Variants of a nanobody against the mannose-specific PTS system EIIAB component

Our target is the bacterial mannose-specific PTS system EIIAB component: MANIVLCRIDSRLIHGQVVTKWVGQSQANRIAVVSDELDADPFMKNIYLMAAPPNIKVDCYSNQSFAASWKENQLGDGNVLVLFPSLAAIQQAVQQGFDVTTIQVGGLGGGPNRKAVFQNITLDEKDVGILNDLKSRGIQVFFQTIPEDKPQSLDDILKKF

Our starting nanobody, numbered sequentially along the chain, is: EVQLVESGGGLVQPGGSLRLSCAASGFILRIYEASWVRQAPGKGLEWIGEIGPLGKIYYNPSLKSLVTISRDNSKNTLYLQMNSLRAEDTATYYCTATLDIQLGGAGPIEYWGQGTTVTVSS

Predicted complex (target, then binder):
């Protein structure tokens, strides 16, 4: 079974120096990107695959193929950094059996009915419901954009909503 | 070679609407995070919103009901639709394109347009 070294929520998925810093800090040798939109987009998928850091394997999954790969052999092997684009996406994976103990929220962009709670991270009422569900499942959630920042607890973030 | 050129600015009355365009040349806009930013006279830069490569759009929460961002990949062009304009929307509007996907050590790429001026006045 793969060693999940970081499970990060980032609406920008793989973007530049931020993901590269987390790959280095977590000692990941593989990135698993879970996005129906990216998996259905051969052009952008190829861009992300070619943009991968040296010696890092990037695998792209749909939501369903991720759940299937987890059920089959827990993503195989390696030190895996798993990226989800939204809280809804990680909630679906957990509901389908993804066994994760800690989730990092790294970036959630603004939009209708969304409130900024920490740096570039926004939440809406649906997101808060998802965060409470994850907490009720015993999953630790913290908020951190870059490794140099102090992580913020879920409880502290929810007070700002 | 590489350019972002904003257009569509001008004088508009309060309550009016305006559509700004940003034409990109010399690069494929779609692979960038493309953004609108504005600067009112005597003020700092204010981020309006952005559209990512997969079409996901994010807005400044304080502006989201007033603006709509879209992109036409076939025209390599970014758009900003603004409605119910107010005097405080008077600003120079810039488009930007940022690519922070690195292989081989190149730094983040960030392009800026020259801006287009919107004046909201009765």
């Amino acid at each position: 079974m793969a060693n999940i070294v970081l499970c990060r929520i980032d609406s920008r998925l793989i973007h530049g120096q931020v993901v590269t810093k987390w790959v280095g800090q977590s000692q990941a040798n593989r990135i698993a990107v879970v996005s129906d939109e990216l998996d259905a987009d051969p052009f952008m998928k190829n861009i992300y695959l070619m943009a991968a850091p040296p010696n890092i394997k990037v695998d792209c999954y749909s939501n369903q193929s991720f759940a299937a790969s987890w059920k089959e052999n827990q993503l195989g092997d390696g030190n895996v950094l798993v990226l989800f684009p939204s809280l809804a996406a990680i909630q679906q994976a957990v509901q389908q059996g993804f066994d994760v103990t800690t989730i990092q929220v790294g970036g959630l962009g603004g939009g209708p009915n969304r409130k900024a709670v920490f740096q570039n991270i926004t939440l809406d009422e649906k997101d808060v419901g998802i965060l409470n569900d994850l907490k009720s499942r015993g999953i630790q959630v913290f908020f951190q954009t870059i490794p140099e920042d102090k992580p913020q607890s879920l409880d502290d973030i929810l007070k700002k909503f | 070679e590489v350019q972002l050129v904003e257009s569509g600015g001008g004088l508009v009355q309060p309550g009016g609407s305006l559509r700004l365009s940003c034409a990109a040349s010399g690069f494929i806009l779609r692979i960038y995070e493309a953004s609108w930013v504005r600067q009112a006279p005597g003020k700092g830069l204010e981020w309006i919103g952005e559209i990512g490569p997969l079409g996901k759009i994010y807005y400044n929460p304080s502006l989201k009901s007033l603006v709509t961002i879209s992109r036409d990949n076939s025209k390599n062009t970014l758009y900003l639709q603004m409605n119910s304009l107010r005097a405080e929307d008077t600003a120079t509007y810039y488009c930007t394109a940022t690519l922070d996907i690195q292989l081989g050590g190149a730094g983040p790429i960030e392009y800026w347009g020259q801006g287009t001026t919107v004046t909201v006045s009765s």

All the structures and binding effects here are computed rather than measured, and they may be mistaken.

We begin with p.Tyr58Asn, in the binder's CDR2. Tyr58 hydrogen-bonds to the side chain and backbone of target Ser11 and rests against Ser11 and Gly109. Introduced into the parent, meaning our best design so far, the edit produces no net change in predicted binding. Asn58 only grazes target Gly110, binder Glu50 loses its salt bridge to target Arg12, and binder Ile28 picks up target Phe43. The tyrosine's contacts may be dispensable, or the changes may offset each other. We keep the parent.

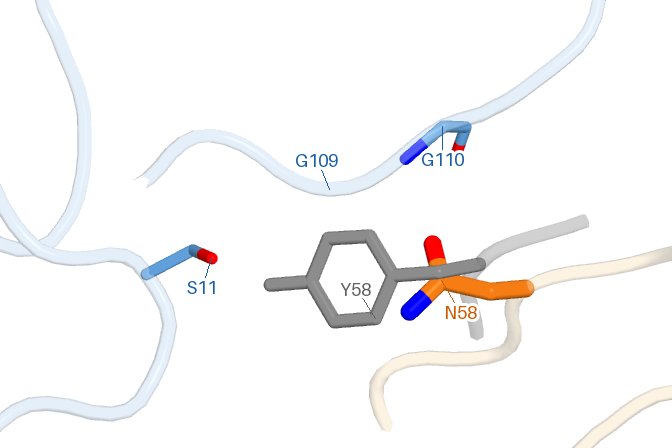
Here is p.Tyr58Asn near target Ser11, Gly109 and Gly110, with the old side chain gray, the new one orange and the target's residues blue. Throughout, dashed lines are the polar contacts of just the one model drawn; only those that persist from model to model count as bonds in the text.

Round two is p.Ile31Val/p.Asp100Pro. Ile31, in CDR1, lies against target Phe43 and Met44, while Asp100, in CDR3, shares a backbone hydrogen bond with target Gly16. Against the parent, this variant loses on predicted affinity. It has no reliable pose, so we cannot read its contacts. Valine offers less hydrophobic surface and proline constrains the backbone, and either could matter.

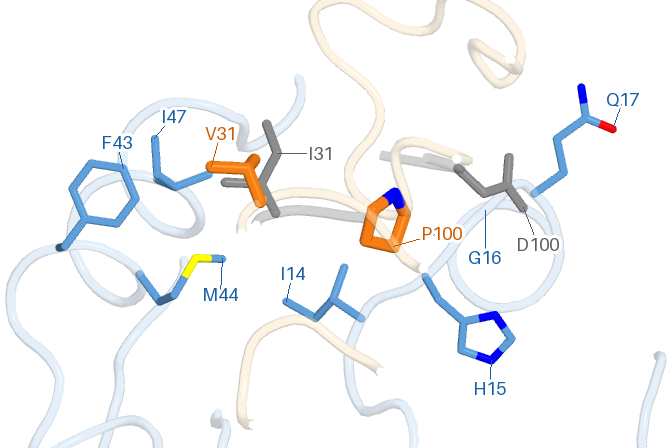
We see p.Ile31Val/p.Asp100Pro with target residues including His15, Gly16, Phe43 and Met44.

Next comes p.Pro53Glu/p.Leu103Ile. The binder's Pro53, in CDR2, touches target Met44, and its Leu103, in CDR3, touches target Ala51. In comparison to the parent, the binder carrying both shows a large loss of predicted affinity. Its placement is uncertain. A charge beside a hydrophobic methionine could be costly, but this round alone cannot separate the edits.

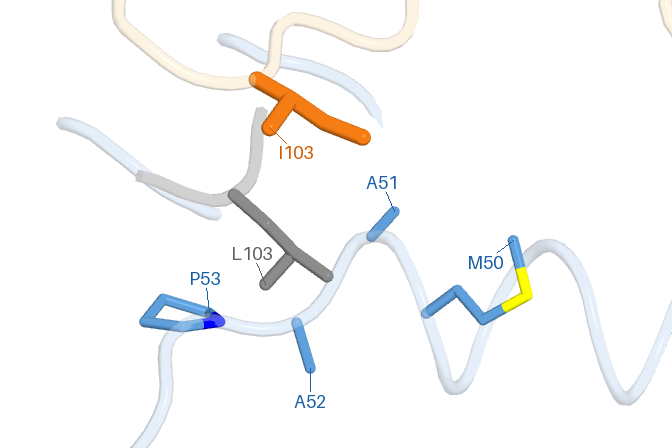
This is p.Leu103Ile beside the target's Met50, Ala51, Ala52 and Pro53.

Round four is p.Leu54Met, at a CDR2 leucine nestled among target Leu38, Asp41 and Met44. This variant, set against the parent, is predicted to be a weaker binder. No dependable structure emerges. Both side chains are hydrophobic, so perhaps branched leucine fits this patch better than the longer, more flexible methionine.

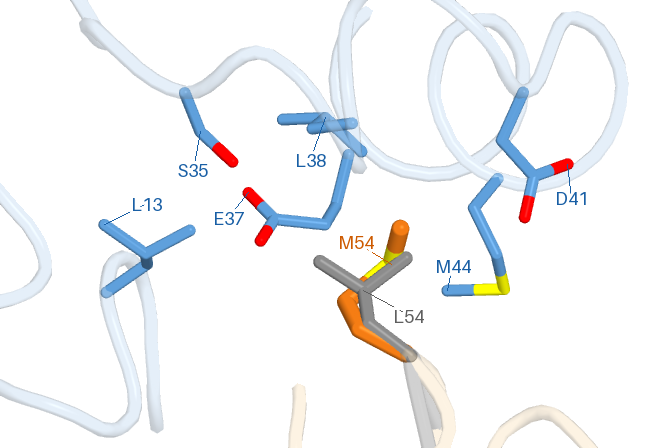
The view shows p.Leu54Met with target residues including Leu38, Asp41 and Met44.

Now take p.Asp100Lys, which reverses the charge of the CDR3 residue whose backbone bonds to target Gly16. Introduced into the parent, it produces a loss in predicted binding. We have no trustworthy contacts to inspect, though a positive side chain may be unwelcome near the target's Arg12 and His15.

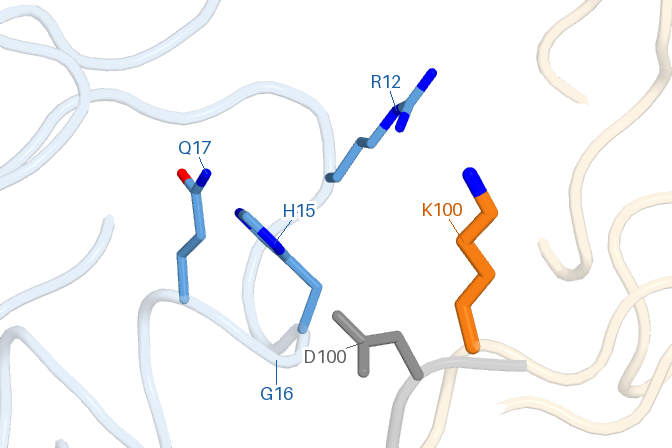
Here p.Asp100Lys appears with target Arg12, His15, Gly16 and Gln17.

Round six, p.Asp100Tyr/p.Leu103Gly, changes the CDR3 residues that meet target Gly16 and Ala51, respectively. Against the parent, the variant loses heavily on predicted affinity. It finds no convincing pose. Tyrosine might crowd the site, while glycine removes a hydrophobic side chain and might loosen the loop, but we cannot apportion the loss.

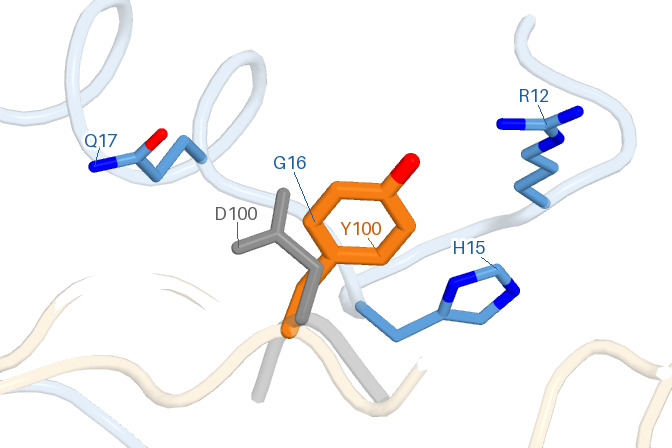
We see p.Asp100Tyr alongside target Arg12, His15, Gly16 and Gln17.

With p.Ile31Tyr/p.Leu103Phe, aromatic rings replace the isoleucine on target Phe43 and Met44 and the leucine on target Ala51. In comparison to the parent, this binder shows a large loss of computed affinity. How it would sit is unclear, and either ring could be too bulky for its place along the target helix.

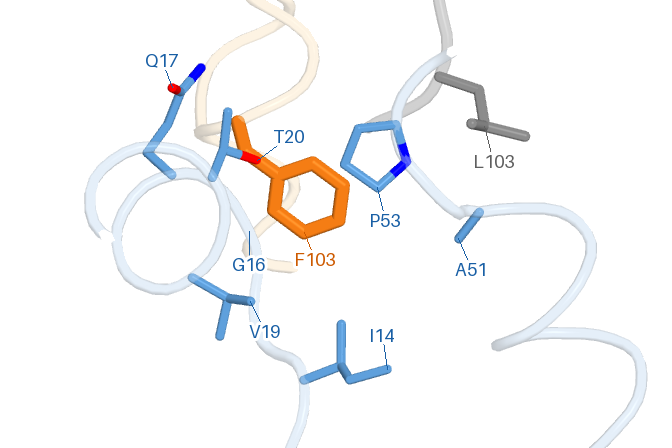
Here is p.Leu103Phe, with the variant laid onto the parent's pose, near target residues including Val19, Thr20 and Ala51.

Round eight takes p.Ile31Tyr alone, again replacing the CDR1 contact with target Phe43 and Met44. Set against the parent, the variant is predicted to be a far weaker binder. There is no reliable pose, but we now see that this edit suffices for a large loss. The position probably suits a compact aliphatic side chain better than a large ring with a polar tip.

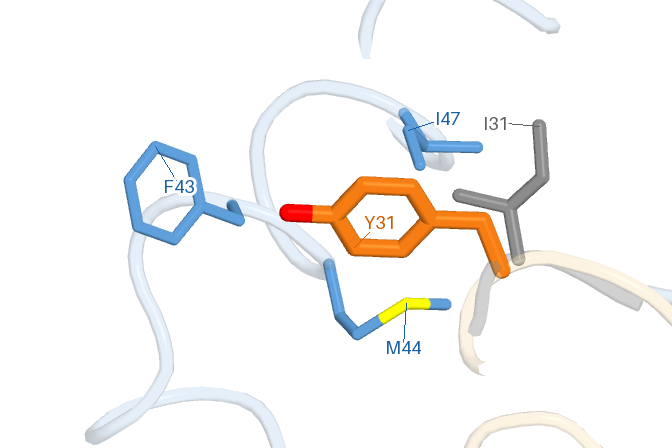
The view shows p.Ile31Tyr with target Phe43, Met44 and Ile47.

Round nine likewise takes p.Asp100Pro alone, at the backbone contact with target Gly16. Introduced into the parent, it produces a large loss in predicted binding. Without a dependable structure, we can only suspect that proline, rigid and lacking an amide hydrogen, distorts CDR3. The loss is milder in round two, where binder Val31 accompanies it, and we have no contacts to explain that.

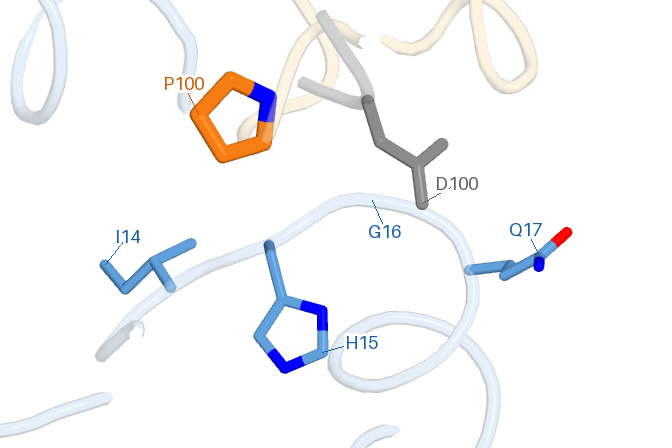
This is p.Asp100Pro beside target Ile14, His15, Gly16 and Gln17.

We turn to p.Arg30Tyr, in CDR1, where the arginine forms a salt bridge with target Asp41. Against the parent, the variant loses on predicted affinity by a wide margin. Its position on the target is unresolved. Tyrosine cannot supply the positive charge, which suggests that this pairing helps hold CDR1 in place.

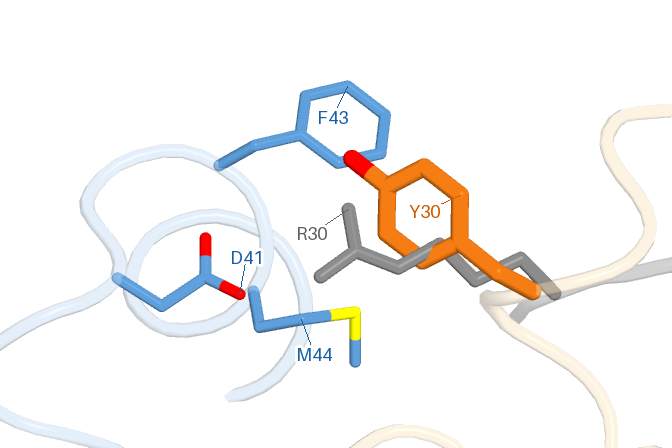
Here p.Arg30Tyr is drawn with target Asp41, Phe43 and Met44.

Round eleven is p.Leu103Ile by itself, at the CDR3 contact with target Ala51. In comparison to the parent, the binder carrying it shows a gain in predicted affinity, and it becomes our new parent. Ile103 leans on target Ile47, and binder Ile101 reaches target His15. Meanwhile, binder Tyr58 loses its hydrogen bond to the side chain of target Ser11, and binder Asp100 loses its backbone bond to target Gly16. Better packing apparently outweighs those bonds. Looking back, p.Pro53Glu becomes the likelier cause of the loss in round three.

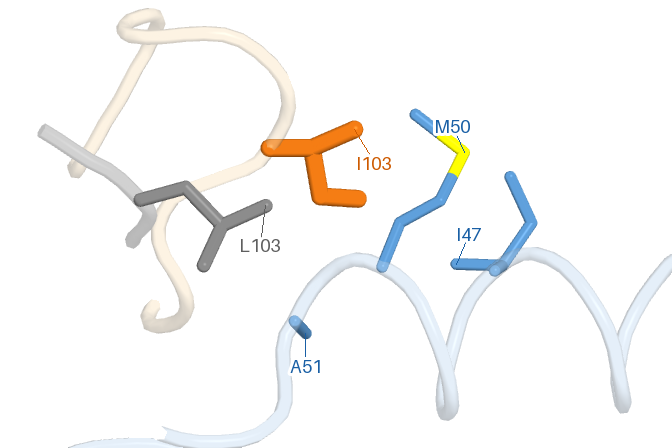
We see p.Leu103Ile, with the old binder laid onto the new pose, beside target Ile47, Met50 and Ala51.

Next is p.Tyr58Phe/p.Ile101Met. Tyr58 touches target Ser11 and Gly109 and still bonds to the Ser11 backbone, while Ile101, in CDR3, contacts target His15, Tyr48 and Ala51. Set against the parent, this variant is predicted to be a stronger binder, and both edits go forward. Phe58 keeps the packing without the hydrogen bond. Met101 keeps the isoleucine's partners and adds target Ile14 and Val19, and binder Ile103 picks up target Ala51. Methionine's reach is a plausible reason, although this round does not isolate it.

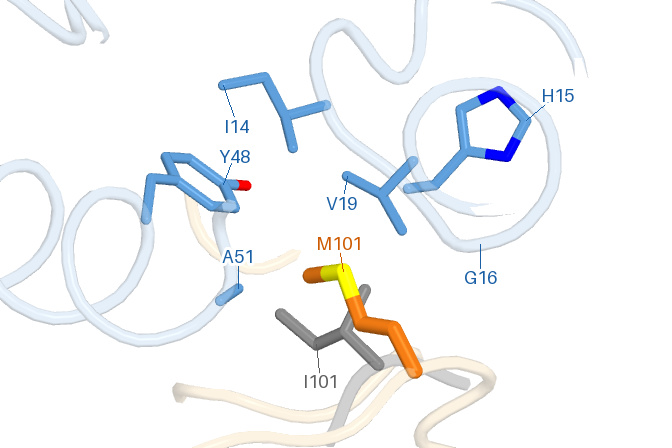
The view shows p.Ile101Met among target Ile14, His15, Gly16, Val19, Tyr48 and Ala51.

Round thirteen is p.Arg30Tyr/p.Glu33Asp, both in CDR1. In this parent, Arg30 pairs with target Asp41 and lies against Phe43, while Glu33 just brushes target Arg12. Introduced together, the edits produce a large loss in predicted binding. No reliable pose results. Losing the arginine could account for this, as in round ten, so we learn little about shortening Glu33.

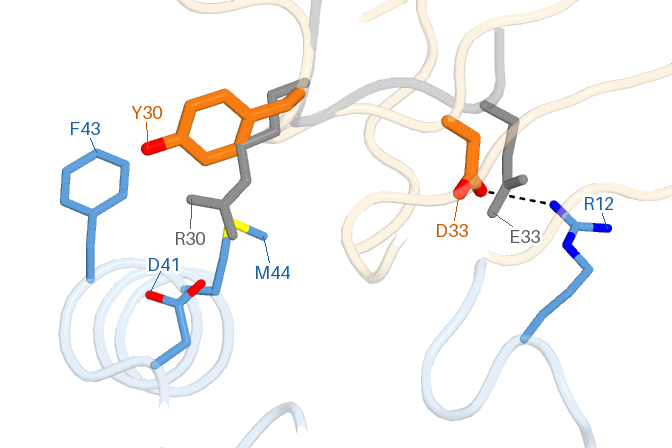
Here is p.Arg30Tyr/p.Glu33Asp with target Arg12, Asp41, Phe43 and Met44.

Now consider p.Ile57His, at a CDR2 residue that only skims target Gly110. Against the parent, the variant ties on predicted affinity. Histidine makes the same marginal contact, so this side chain probably contributes little to the interface. We stay with Ile57.

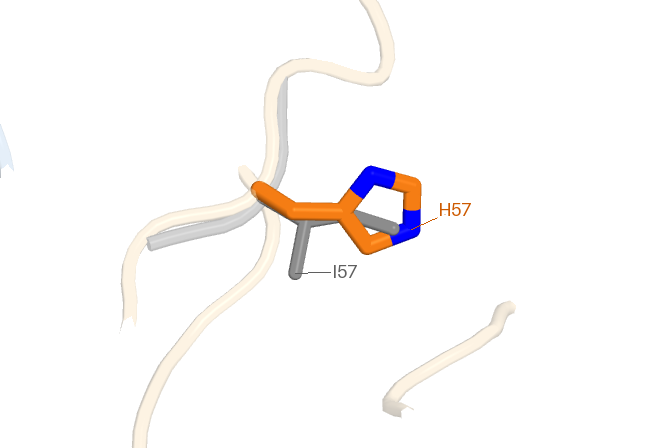
This is p.Ile57His, with no target residue close enough to be drawn.

Round fifteen, p.Gly52Leu, adds a side chain at a CDR2 position with no consistent target contact. In comparison to the parent, this binder shows a gain in modelled affinity, and we carry the edit forward. Leu52 lies against target Arg12, while binder Ile28 gains contact with target Phe43 and binder Phe58 with target Gly110. Arginine has a hydrocarbon stretch beneath its charged tip, and leucine may fill empty space beside it.

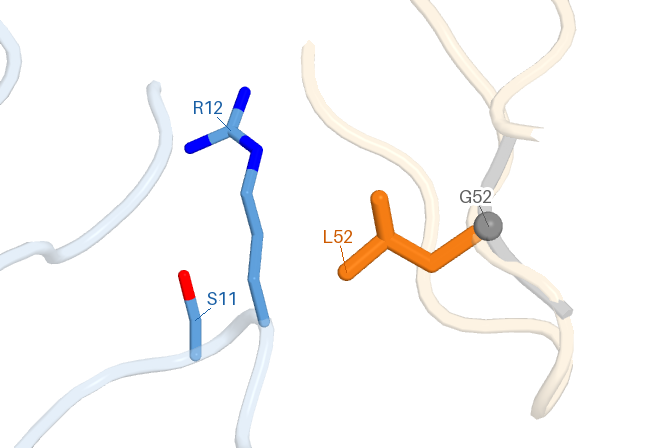
We see p.Gly52Leu next to target Ser11 and Arg12.

Staying in CDR2, we have p.Pro53Ile/p.Tyr59Asp. Binder Pro53 touches target Met44, and Tyr59 makes backbone hydrogen bonds with target Gly110 and Gly111 while resting on Gly111. Set against the parent, the variant is predicted to be a much weaker binder. Ile53 keeps Met44 and adds target Tyr48, and binder Leu52 adds target Ser11, but Asp59 retains only the bond to Gly111. Binder Leu54 also loses target Asp41, and binder Met101 loses target Val19. A looser hold on the glycine loop or a shift around position 53 could be responsible.

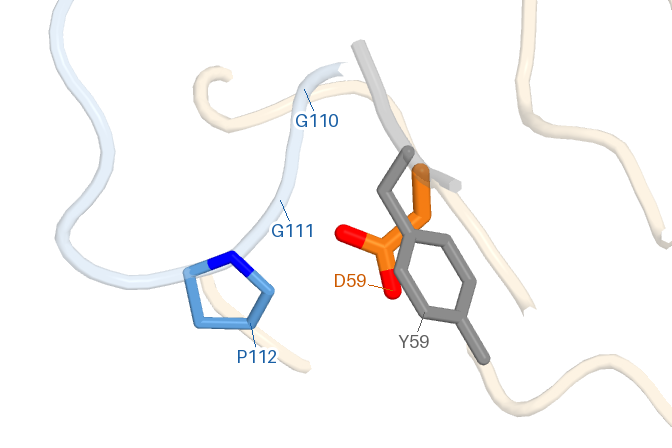
Here p.Tyr59Asp appears with target Gly110, Gly111 and Pro112.

Round seventeen is p.Met101Ile, restoring isoleucine where methionine touches target Ile14, His15, Val19, Tyr48 and Ala51. Introduced into the parent, it produces a loss in predicted binding. Contact with Ile14 and Val19 disappears, and binder Asp100 no longer rests on target His15. With binder Phe58 unchanged, this isolates the methionine's benefit and supports the idea that its reach matters.

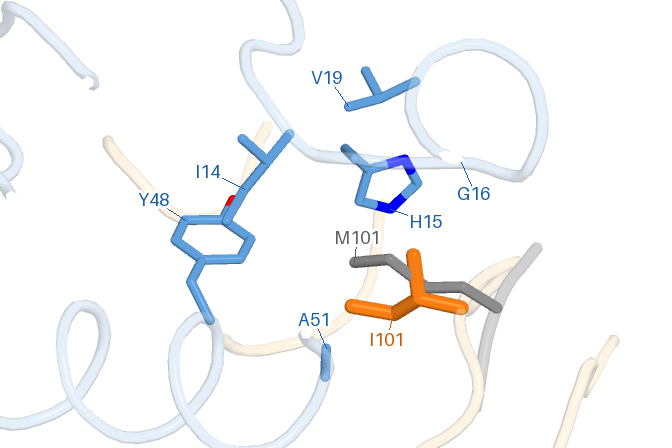
The view shows p.Met101Ile among target Ile14, His15, Gly16, Val19, Tyr48 and Ala51.

Round eighteen is p.Gly104Glu, at a CDR3 glycine in glancing contact with target Met50. Against the parent, the variant loses on predicted affinity. Glu104 does settle against Met50, but binder Met101 loses target Val19 and binder Ile103 loses target Ile47. Glycine may allow a loop shape that seats those neighbours well.

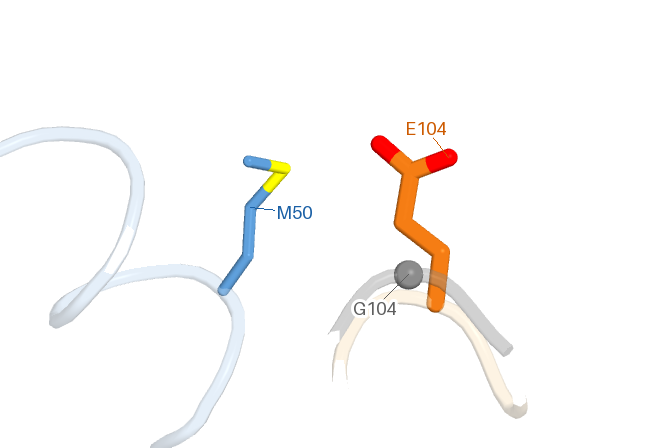
This is p.Gly104Glu beside target Met50.

The best design overall is therefore the one from round fifteen, carrying p.Gly52Leu/p.Tyr58Phe/p.Ile101Met/p.Leu103Ile. It is predicted to bind far better than the start, with moderate confidence in its modelled interface.

Its sequence is: EVQLVESGGGLVQPGGSLRLSCAASGFILRIYEASWVRQAPGKGLEWIGEILPLGKIFYNPSLKSLVTISRDNSKNTLYLQMNSLRAEDTATYYCTATLDMQIGGAGPIEYWGQGTTVTVSS

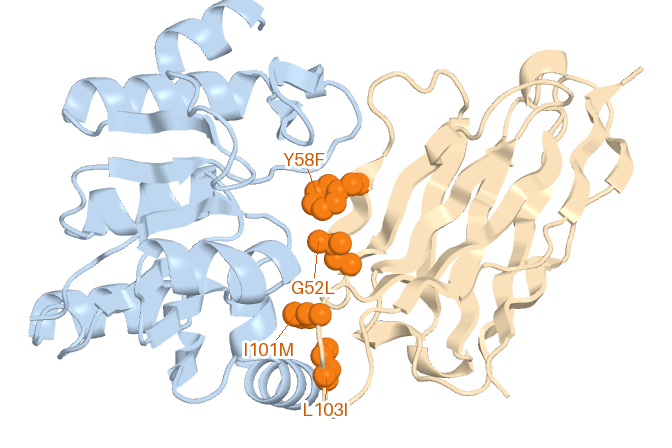
The whole final complex shows the target in pale blue and the binder in pale orange, with side chains that differ from the start as orange spheres.

So what does this target want from a binder? Along the target helix from Phe43 to Ala51, the predictions favor hydrophobic side chains of particular shapes: binder Ile31, Pro53 and Leu54 around target Met44, and binder Ile103 against target Ile47, Met50 and Ala51. At binder position 101 they favor a long, flexible methionine, which spans from that helix to target Ile14 and Val19.

They also favor a positive Arg30 on the binder opposite target Asp41, and a leucine at binder position 52 beside target Arg12, which forms salt bridges with binder Glu33 and Glu50 in the final model. Binder Asp100, by target His15 and Gly16, fares better than every variant that replaces it. The target's glycine loop is met by binder Phe58 and the backbone of Tyr59, with no apparent need for a hydroxyl at 58 and some freedom at 57.

On the binder, the predictions advise against tyrosine at 30 or 31, methionine at 54, proline or lysine at 100, and glutamate in place of Gly104. Replacing Pro53 or Tyr59 also looks risky, though we see those edits only in pairs. And an added contact is not enough to raise predicted affinity, so we should always check what the neighbouring residues give up in exchange.